# Nanobody design against a DUF3024 domain-containing protein

The target is a DUF3024 domain-containing protein from Amycolatopsis.

Target sequence: MAIPELALRQIERWCAQRVPEHLRDRLRVECRVRDGVVTIVELRTDDDSEQGIAQLRFDEFGIWSMLRSDGRGGWLADPDAPVASTPPPLLSEI

Starting nanobody, numbered sequentially along the chain: QVQLVESGGGLVQVGGSLRLSCVVSGSIGSLNIIGWYRQAPGKRREMVADILSTGSIFYAGSVKGRFTISRDNAKKTSYLQMNNVKPEDTGVYYCRLQADDDYWGQGTQVTVSS

Modelled complex:
Amino acid sequence: MAIPELALRQIERWCAQRVPEHLRDRLRVECRVRDGVVTIVELRTDDDSEQGIAQLRFDEFGIWSMLRSDGRGGWLADPDAPVASTPPPLLSEI
Amino acid sequence: QVQLVESGGGLVQVGGSLRLSCVVSGSIGSLNIIGWYRQAPGKRREMVADILSTGSIFYAGSVKGRFTISRDNAKKTSYLQMNNVKPEDTGVYYCRLQADDDYWGQGTQVTVSS
């Protein structure tokens, strides 16, 4: 199921707002879209390293859910994270 | 509703060490950055160090290797360990929280004496 365009814009705007001006040369927060999954990553541009932050997943029923980074390149469920029909309730919990 | 309170400032001899603390009260929310800034008399406030809620750390070149920033998310506290201090480290040190909004503490004075 394709991610709604409005939802993707909300996630992209949230990502763009994470980096203050004084860090723009050294830090980016990117959203990467594949199928029904948006992977949010933090990139250090001085050494090209990256780490995962969260994955937002849009299912066949139109429901968003979230996984958090495990710090080792994998993803973990957060039983306290909300599920919602739109991204903002999940974004506020990252 | 968010407040930041710095502590730990004072007088320290050149080459000495001092540890600053910043306690955040209230809700922090989503992905955020705690930073330490300093201002000497007659100078602009400058960034010293930033630590993201993800653990990523950035230092100003003038303090890299001498200062260490850390944070304890459970206590909502950031620490700035200042080692091998120099006269140019003298100033008022401010804690900053950048989240959905931007918050500053009152500052704590650090004076490096010879």

All structures and outcomes here come from computational prediction, and none is measured in an assay.

## The target's Gln17–Leu27 segment

Model output for the first trial, D50Y/F58Q in CDR2, indicates greatly impaired binding. In the starting design, the binder's Asp50 hydrogen-bonds to target His22 and touches Leu23, while its Phe58 rests against target Leu23, Arg26, Leu27 and Arg44. The variant cannot be placed reliably. Tyrosine may crowd the site, or glutamine may cover the leucines poorly, but the two effects cannot be separated. The starting design remains the current lead.

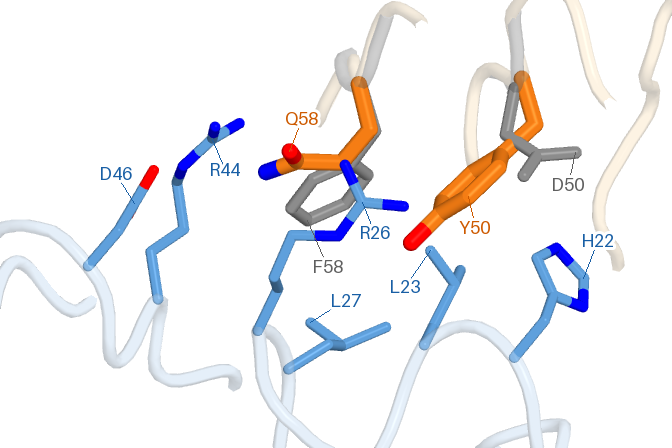
D50Y/F58Q laid onto the earlier pose near target His22, Leu23, Leu27 and Arg44, with old side chains gray, new ones orange and target residues blue. In every panel, a dashed line is a polar contact in that particular model; a bond that most other predictions lack is treated as absent in the text.

The binder bearing Q98H, in CDR3, is predicted to engage the target more tightly than the current lead does. Gln98 lies against target Pro20. Histidine keeps that contact and adds a hydrogen bond to the backbone of target Gln17, while the binder's Leu31 gains a backbone hydrogen bond to target Arg18. A flat ring with polar nitrogens plausibly suits a site offering both proline and exposed backbone. Q98H is carried forward.

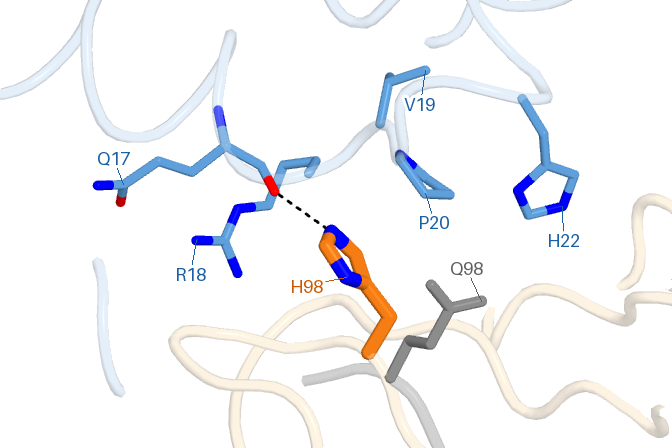
Q98H beside target Gln17, Arg18 and Pro20.

For S30D/F58M, predicted binding is far lower, and the lead is retained. Ser30, in CDR1, only grazes the target around Trp14, Arg18 and Ser92, whereas Phe58 covers the patch around target Leu23 and Leu27. No dependable pose emerges. Methionine is hydrophobic but lacks a broad, rigid face, which could matter here, although the new charge at position 30 may equally be responsible.

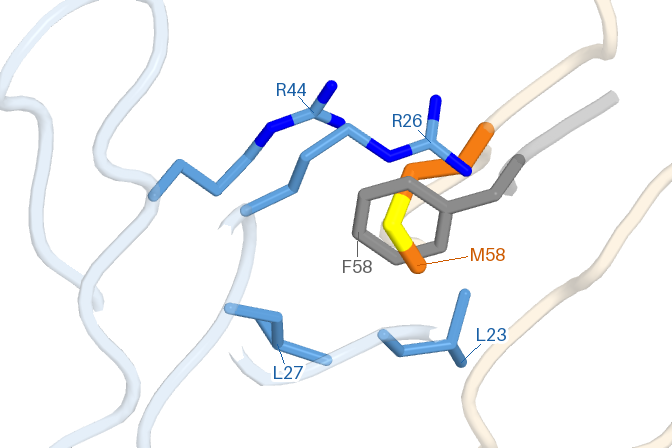
F58M with target Leu23, Arg26, Leu27 and Arg44.

## The strands bearing target Glu42 and Arg44

As a variant of the current lead, S56T in CDR2 is expected to bind about equally well, and it is not adopted. Ser56 hydrogen-bonds to target Glu42. Threonine preserves the hydroxyl and that bond and also reaches target Gln51, but the binder's Ile57 loses its backbone hydrogen bond to target Arg44. The gain and loss may offset each other.

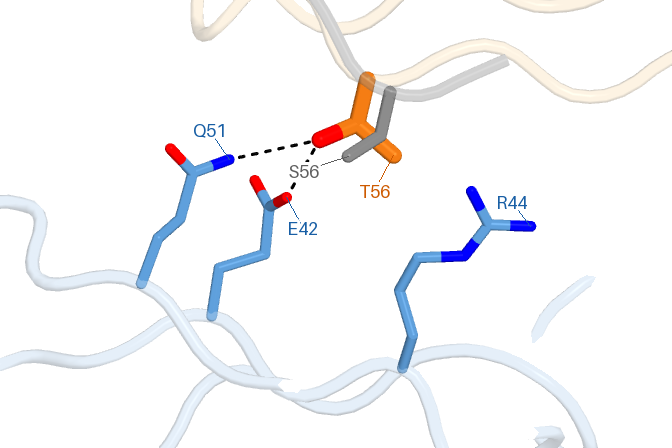
S56T among target Glu42, Arg44 and Gln51.

Relative to the current lead, T54G/H98N greatly weakens the predicted association and is discarded. The binder's Thr54 hydrogen-bonds to target Glu42, and its His98 holds the target's Gln17 backbone and Pro20. The model finds no trustworthy arrangement for the variant. Glycine removes the hydroxyl and may loosen CDR2, while asparagine gives up the ring, so either edit could account for the loss.

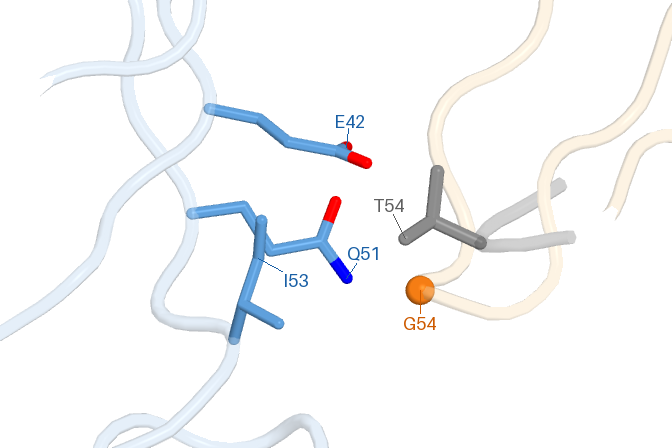
T54G near target Glu42, Gln51 and Ile53.

Spanning CDR1 and CDR2, L31Y/S56Q in the binder strengthens predicted binding. Leu31 contacts target Trp14, Arg18 and Ile53. Tyrosine gives up Trp14 and the backbone bond to Arg18, but spreads across target Arg18, Val29, Glu42, Ile53 and Ile94 and hydrogen-bonds to Glu42. An aromatic ring with a polar tip seems well matched to a hydrophobic surface bordered by an acid. Meanwhile, the longer Gln56 bonds to target Arg44 in place of Glu42.

Elsewhere, the binder's Ser30 gains a hydrogen bond to target Arg68 and its His98 to the Arg18 backbone, while its Tyr37 and Ile57 lose theirs to target His22 and Arg44. Credit belongs to the pair of edits, and both enter the current lead.

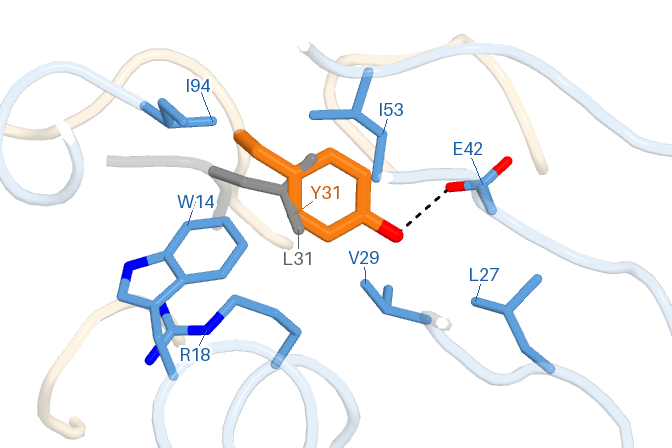
L31Y with target Trp14, Arg18, Val29, Glu42, Ile53 and Ile94.

## CDR3 beside target Gln17 and Arg18

Model output for A99D/D100K shows essentially unaltered binding, so the lead stands. The binder's Asp100 forms a salt bridge with target Arg18, whereas lysine instead lies against target Gln17. Asp99 keeps the backbone hydrogen bond that Ala99 makes to Arg18. The salt bridge therefore appears dispensable, although the neighbouring new acid, or a new backbone bond between binder Tyr31 and target Ile94, could be compensating.

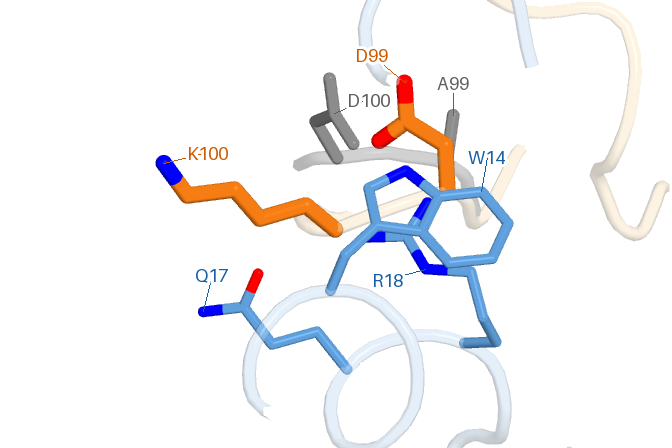
A99D/D100K near target Trp14, Gln17 and Arg18.

The binder bearing the reversion H98Q is predicted to engage the target less tightly than the current lead, which keeps histidine. Glutamine still contacts target Pro20 but loses the hydrogen bonds to the backbone of Gln17 and Arg18. New backbone bonds from binder Thr54 and Ile57 to target Gln51 and Arg44 do not make up the difference. Histidine thus outperforms glutamine in both backgrounds, probably by engaging the target's main chain.

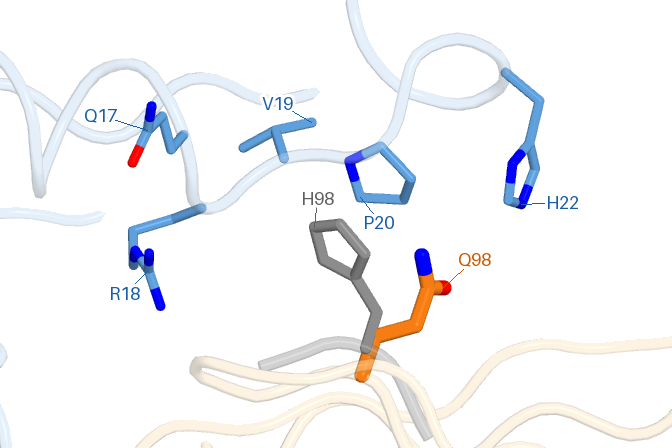
H98Q beside target Gln17, Arg18 and Pro20.

For A99D alone, computed binding is about steady, and the edit is left out. Alanine and aspartate make the same backbone hydrogen bond to target Arg18, an interaction that needs no particular side chain. The binder's Tyr37 and Ile57 regain their bonds to target His22 and Arg44 without evident benefit.

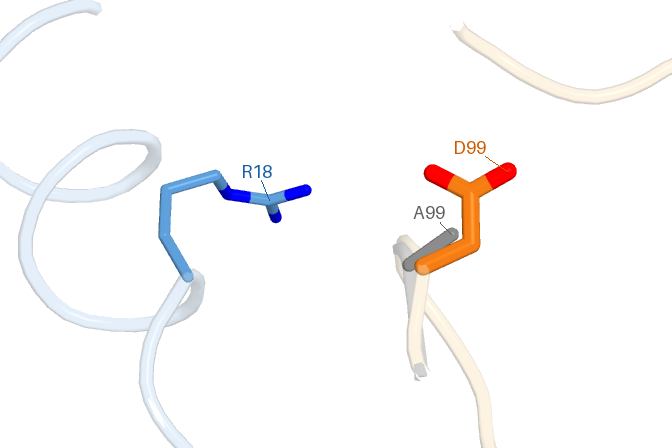
A99D next to target Arg18.

## CDR1 and CDR2 against the target's hydrophobic surface

As a variant of the current lead, Y31K/R96Y is predicted to be a much weaker binder and is set aside. Lys31 forms a salt bridge with target Glu42 and touches Trp14 and Ile53, but lacks tyrosine's contacts with Val29 and Ile94. The binder's Ser30 also loses target Arg68. In CDR3, Tyr96 settles against target His22, which Arg96 only brushes. A charge pair may be a poor substitute for aromatic coverage at position 31, though the edit at 96 could share the blame.

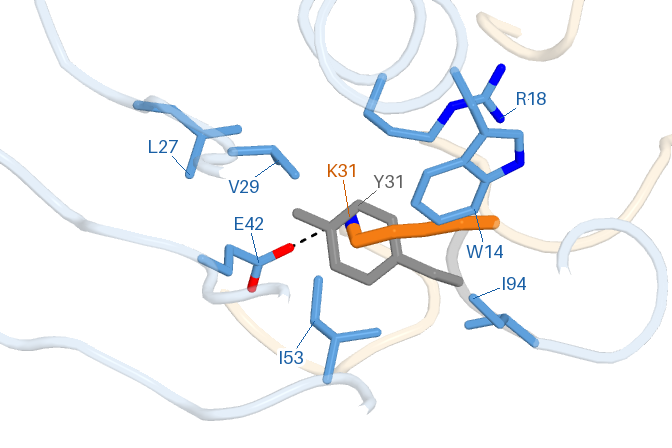
Y31K with target Trp14, Arg18, Val29, Glu42, Ile53 and Ile94.

Relative to the current lead, L52F/T54D weakens the modelled association and is not kept. The binder's Leu52 contacts target Leu27, and phenylalanine extends this to Val19 and Leu23. However, Thr54, which hydrogen-bonds to target Glu42 and touches Gln51, gives way to an aspartate that puts negative charge close to Glu42. Repulsion is the likeliest explanation, but the larger ring is not tested alone and may carry its own cost.

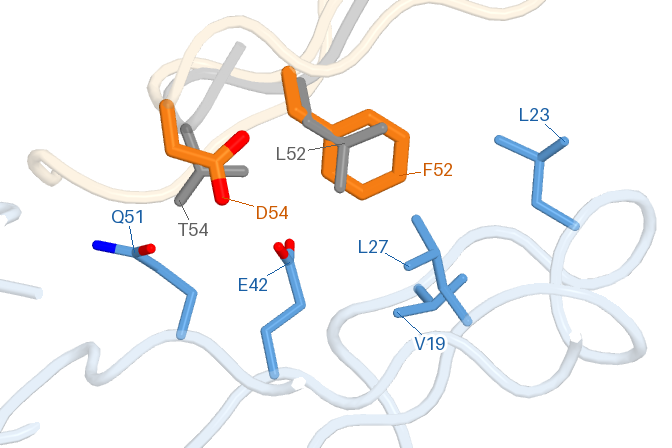
L52F/T54D among target Val19, Leu23, Leu27, Glu42 and Gln51.

Within CDR2, D50S/L52A in the binder strengthens predicted binding, and both edits pass into the current lead. Ser50 loses aspartate's hydrogen bond to target His22 and only skims Leu23, while Ala52 has little contact with Leu27. Other binder residues take up contacts: Ile33 meets target Val19, Tyr37 bonds to His22, and Gln56 lies against Leu27, although His98 loses its bond to the Arg18 backbone. Smaller side chains may let the surfaces settle together, or removing a partly buried charge may help. The contacts do not decide between these readings.

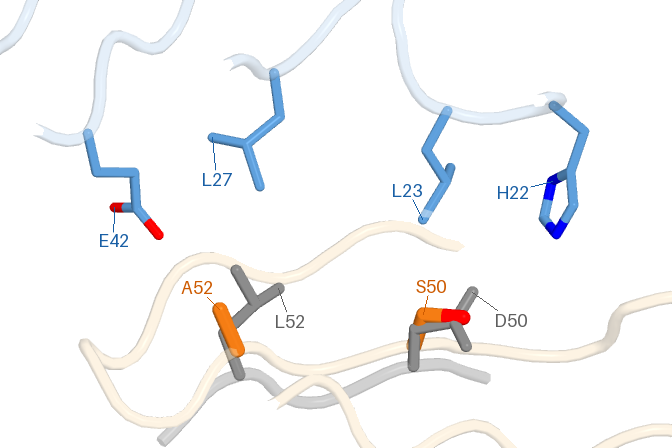
D50S/L52A facing target His22, Leu23, Leu27 and Glu42.

## The target's Arg18, C-terminus and Arg44

Model output for A99D in this new background again shows little change in binding. Ala99 now sits at the margin of target Gln17 and Arg18, and Asp99 restores the backbone hydrogen bond to Arg18. The binder's Tyr37 and Arg96 also add contacts with target His22 and Pro20. These additions bring no clear advantage, and the lead keeps alanine.

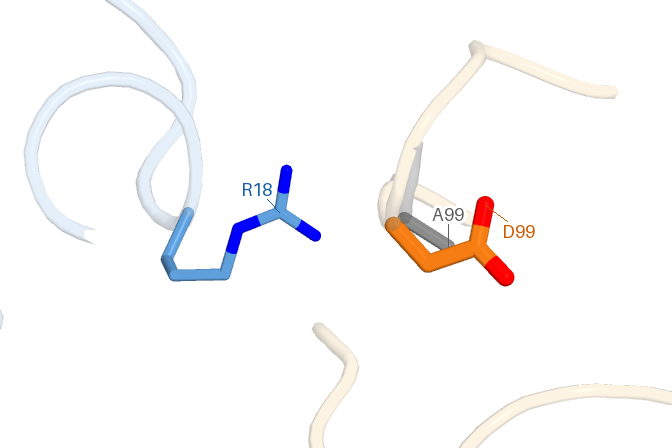
A99D beside target Arg18.

The binder bearing Y31I/H98Y is predicted to engage the target far less tightly than the current lead and is dropped. Tyr31 bridges the target's hydrophobic surface and Glu42, and pairs backbone to backbone with Ile94. His98 lies against target Val19 and Pro20 and bonds to the Gln17 backbone. The variant's placement is uncertain. Isoleucine lacks the reach and hydroxyl of tyrosine, and tyrosine at 98 may be too long to reproduce histidine's bond, but neither edit is isolated.

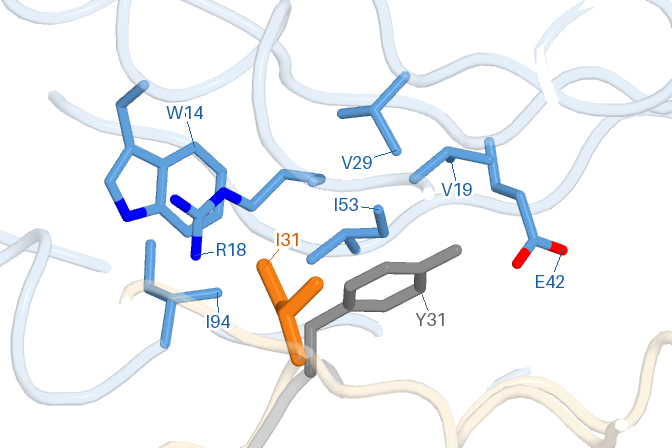
Y31I laid onto the earlier pose near target Arg18, Val29, Glu42, Ile53 and Ile94.

For A99W, predicted binding is roughly steady, and the lead is unchanged. Where alanine makes little contact, tryptophan forms a backbone hydrogen bond to target Arg18 and a hydrogen bond to the backbone of target Ile94. The binder's Asp100 loses its salt bridge with Arg18. Tolerance of small, acidic and bulky residues suggests that position 99 lies at an accommodating edge.

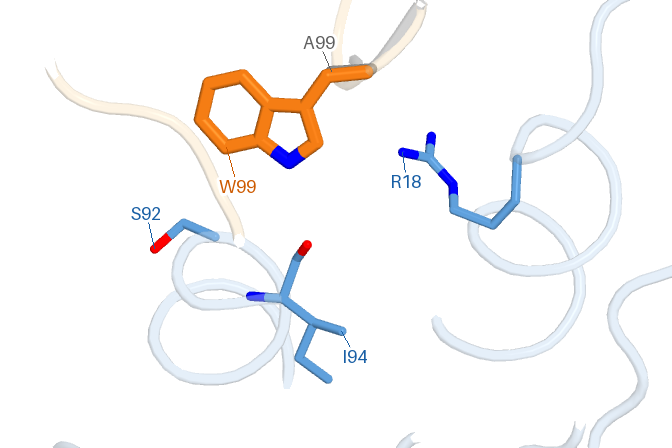
A99W with target Arg18, Ser92 and Ile94.

As a variant of the current lead, Y31T/F58Y is expected to be a far weaker binder and goes no further. No credible complex is obtained. Threonine is probably too short to span target Val29, Glu42 and Ile94 as Tyr31 does, and a hydroxyl added to Phe58 may fit poorly beside target Leu23 and Leu27. Every replacement of Phe58 so far comes with another edit, so its importance remains an inference.

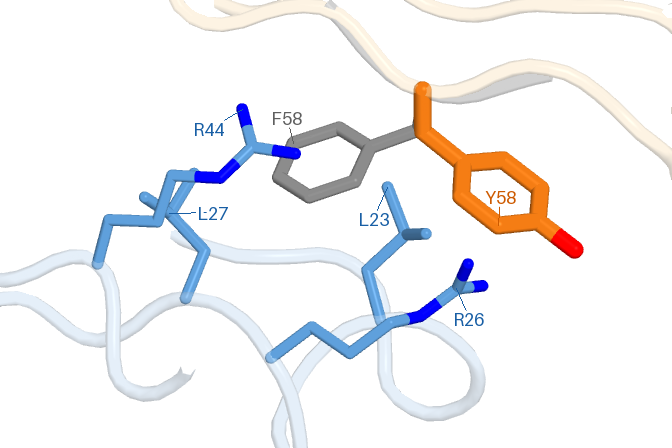
F58Y laid onto the earlier pose near target Leu23, Arg26, Leu27 and Arg44.

Relative to the current lead, G29W/I33N in CDR1 greatly weakens the predicted association and is not taken up. Gly29 lies at the fringe of target Ser92, Glu93 and Ile94, and Ile33 rests on target Val19 and Pro20. The model cannot settle on a position for the variant. Tryptophan could obstruct the target's C-terminus or distort the binder's loop, while asparagine puts a polar group against a nonpolar surface.

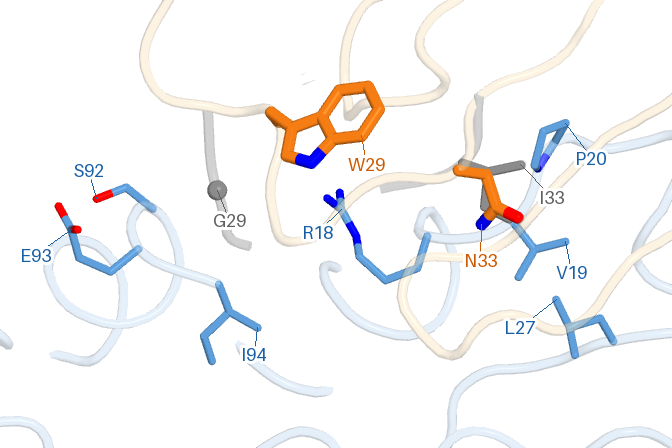
G29W/I33N laid onto the earlier pose near target Val19, Pro20, Ser92, Glu93 and Ile94.

In CDR2, I57L in the binder leaves predicted binding much as it is, and isoleucine is retained. Both residues hydrogen-bond to target Arg44 through their backbone, which probably explains why the exchange matters so little. An added contact between binder Tyr37 and target His22 makes no clear difference.

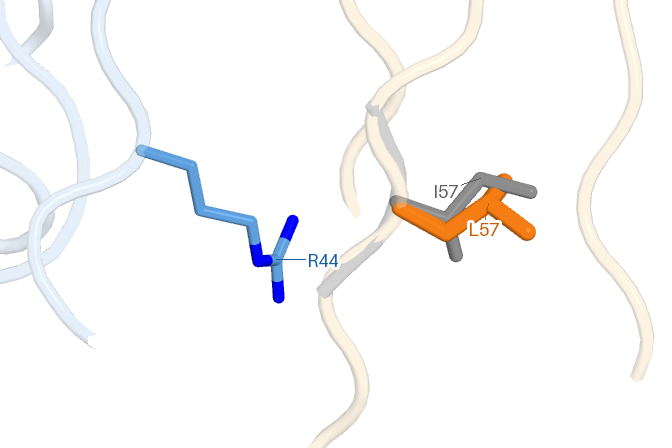
I57L beside target Arg44.

## The interface as a whole

The best design carries L31Y/D50S/L52A/S56Q/Q98H. It is predicted to bind far better than the starting nanobody, and its interface is modelled with confidence.

Final sequence: QVQLVESGGGLVQVGGSLRLSCVVSGSIGSYNIIGWYRQAPGKRREMVASIASTGQIFYAGSVKGRFTISRDNAKKTSYLQMNNVKPEDTGVYYCRLHADDDYWGQGTQVTVSS

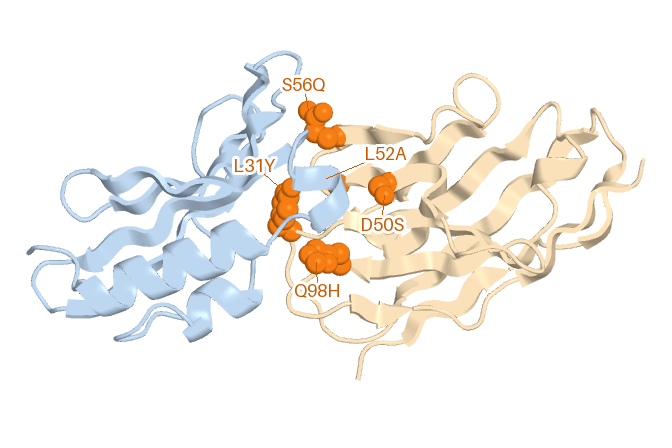
The final complex, with the target pale blue, the binder pale orange and side chains that differ from the start as orange spheres.

The predictions favor a binder that combines hydrophobic coverage with well-placed neutral hydrogen-bonding groups. Histidine at binder position 98, against target Pro20 and the Gln17 backbone, is the best-supported choice because it is tested alone. The other preferences rest on paired edits and modelled contacts. They point to tyrosine at 31, spanning target Val29, Ile53, Ile94 and Glu42; a hydrophobic residue at 33 against Val19 and Pro20; and phenylalanine at 58 over Leu23 and Leu27. Threonine at 54 and glutamine at 56 supply partners for target Glu42 and Arg44, and small residues at 50 and 52 are favored together.

Binder Ser30 secures target Arg68 and the C-terminal backbone, while framework Tyr37 and Met47 flank target His22. Positions 57 and 99 tolerate the substitutions tried, and the Asp100 salt bridge appears optional. With the same caution about paired edits, the predictions argue against an acid at 30 or 54, bulk at 29, 50 or 52, a polar residue at 33, and replacement of Tyr31, Phe58 or His98.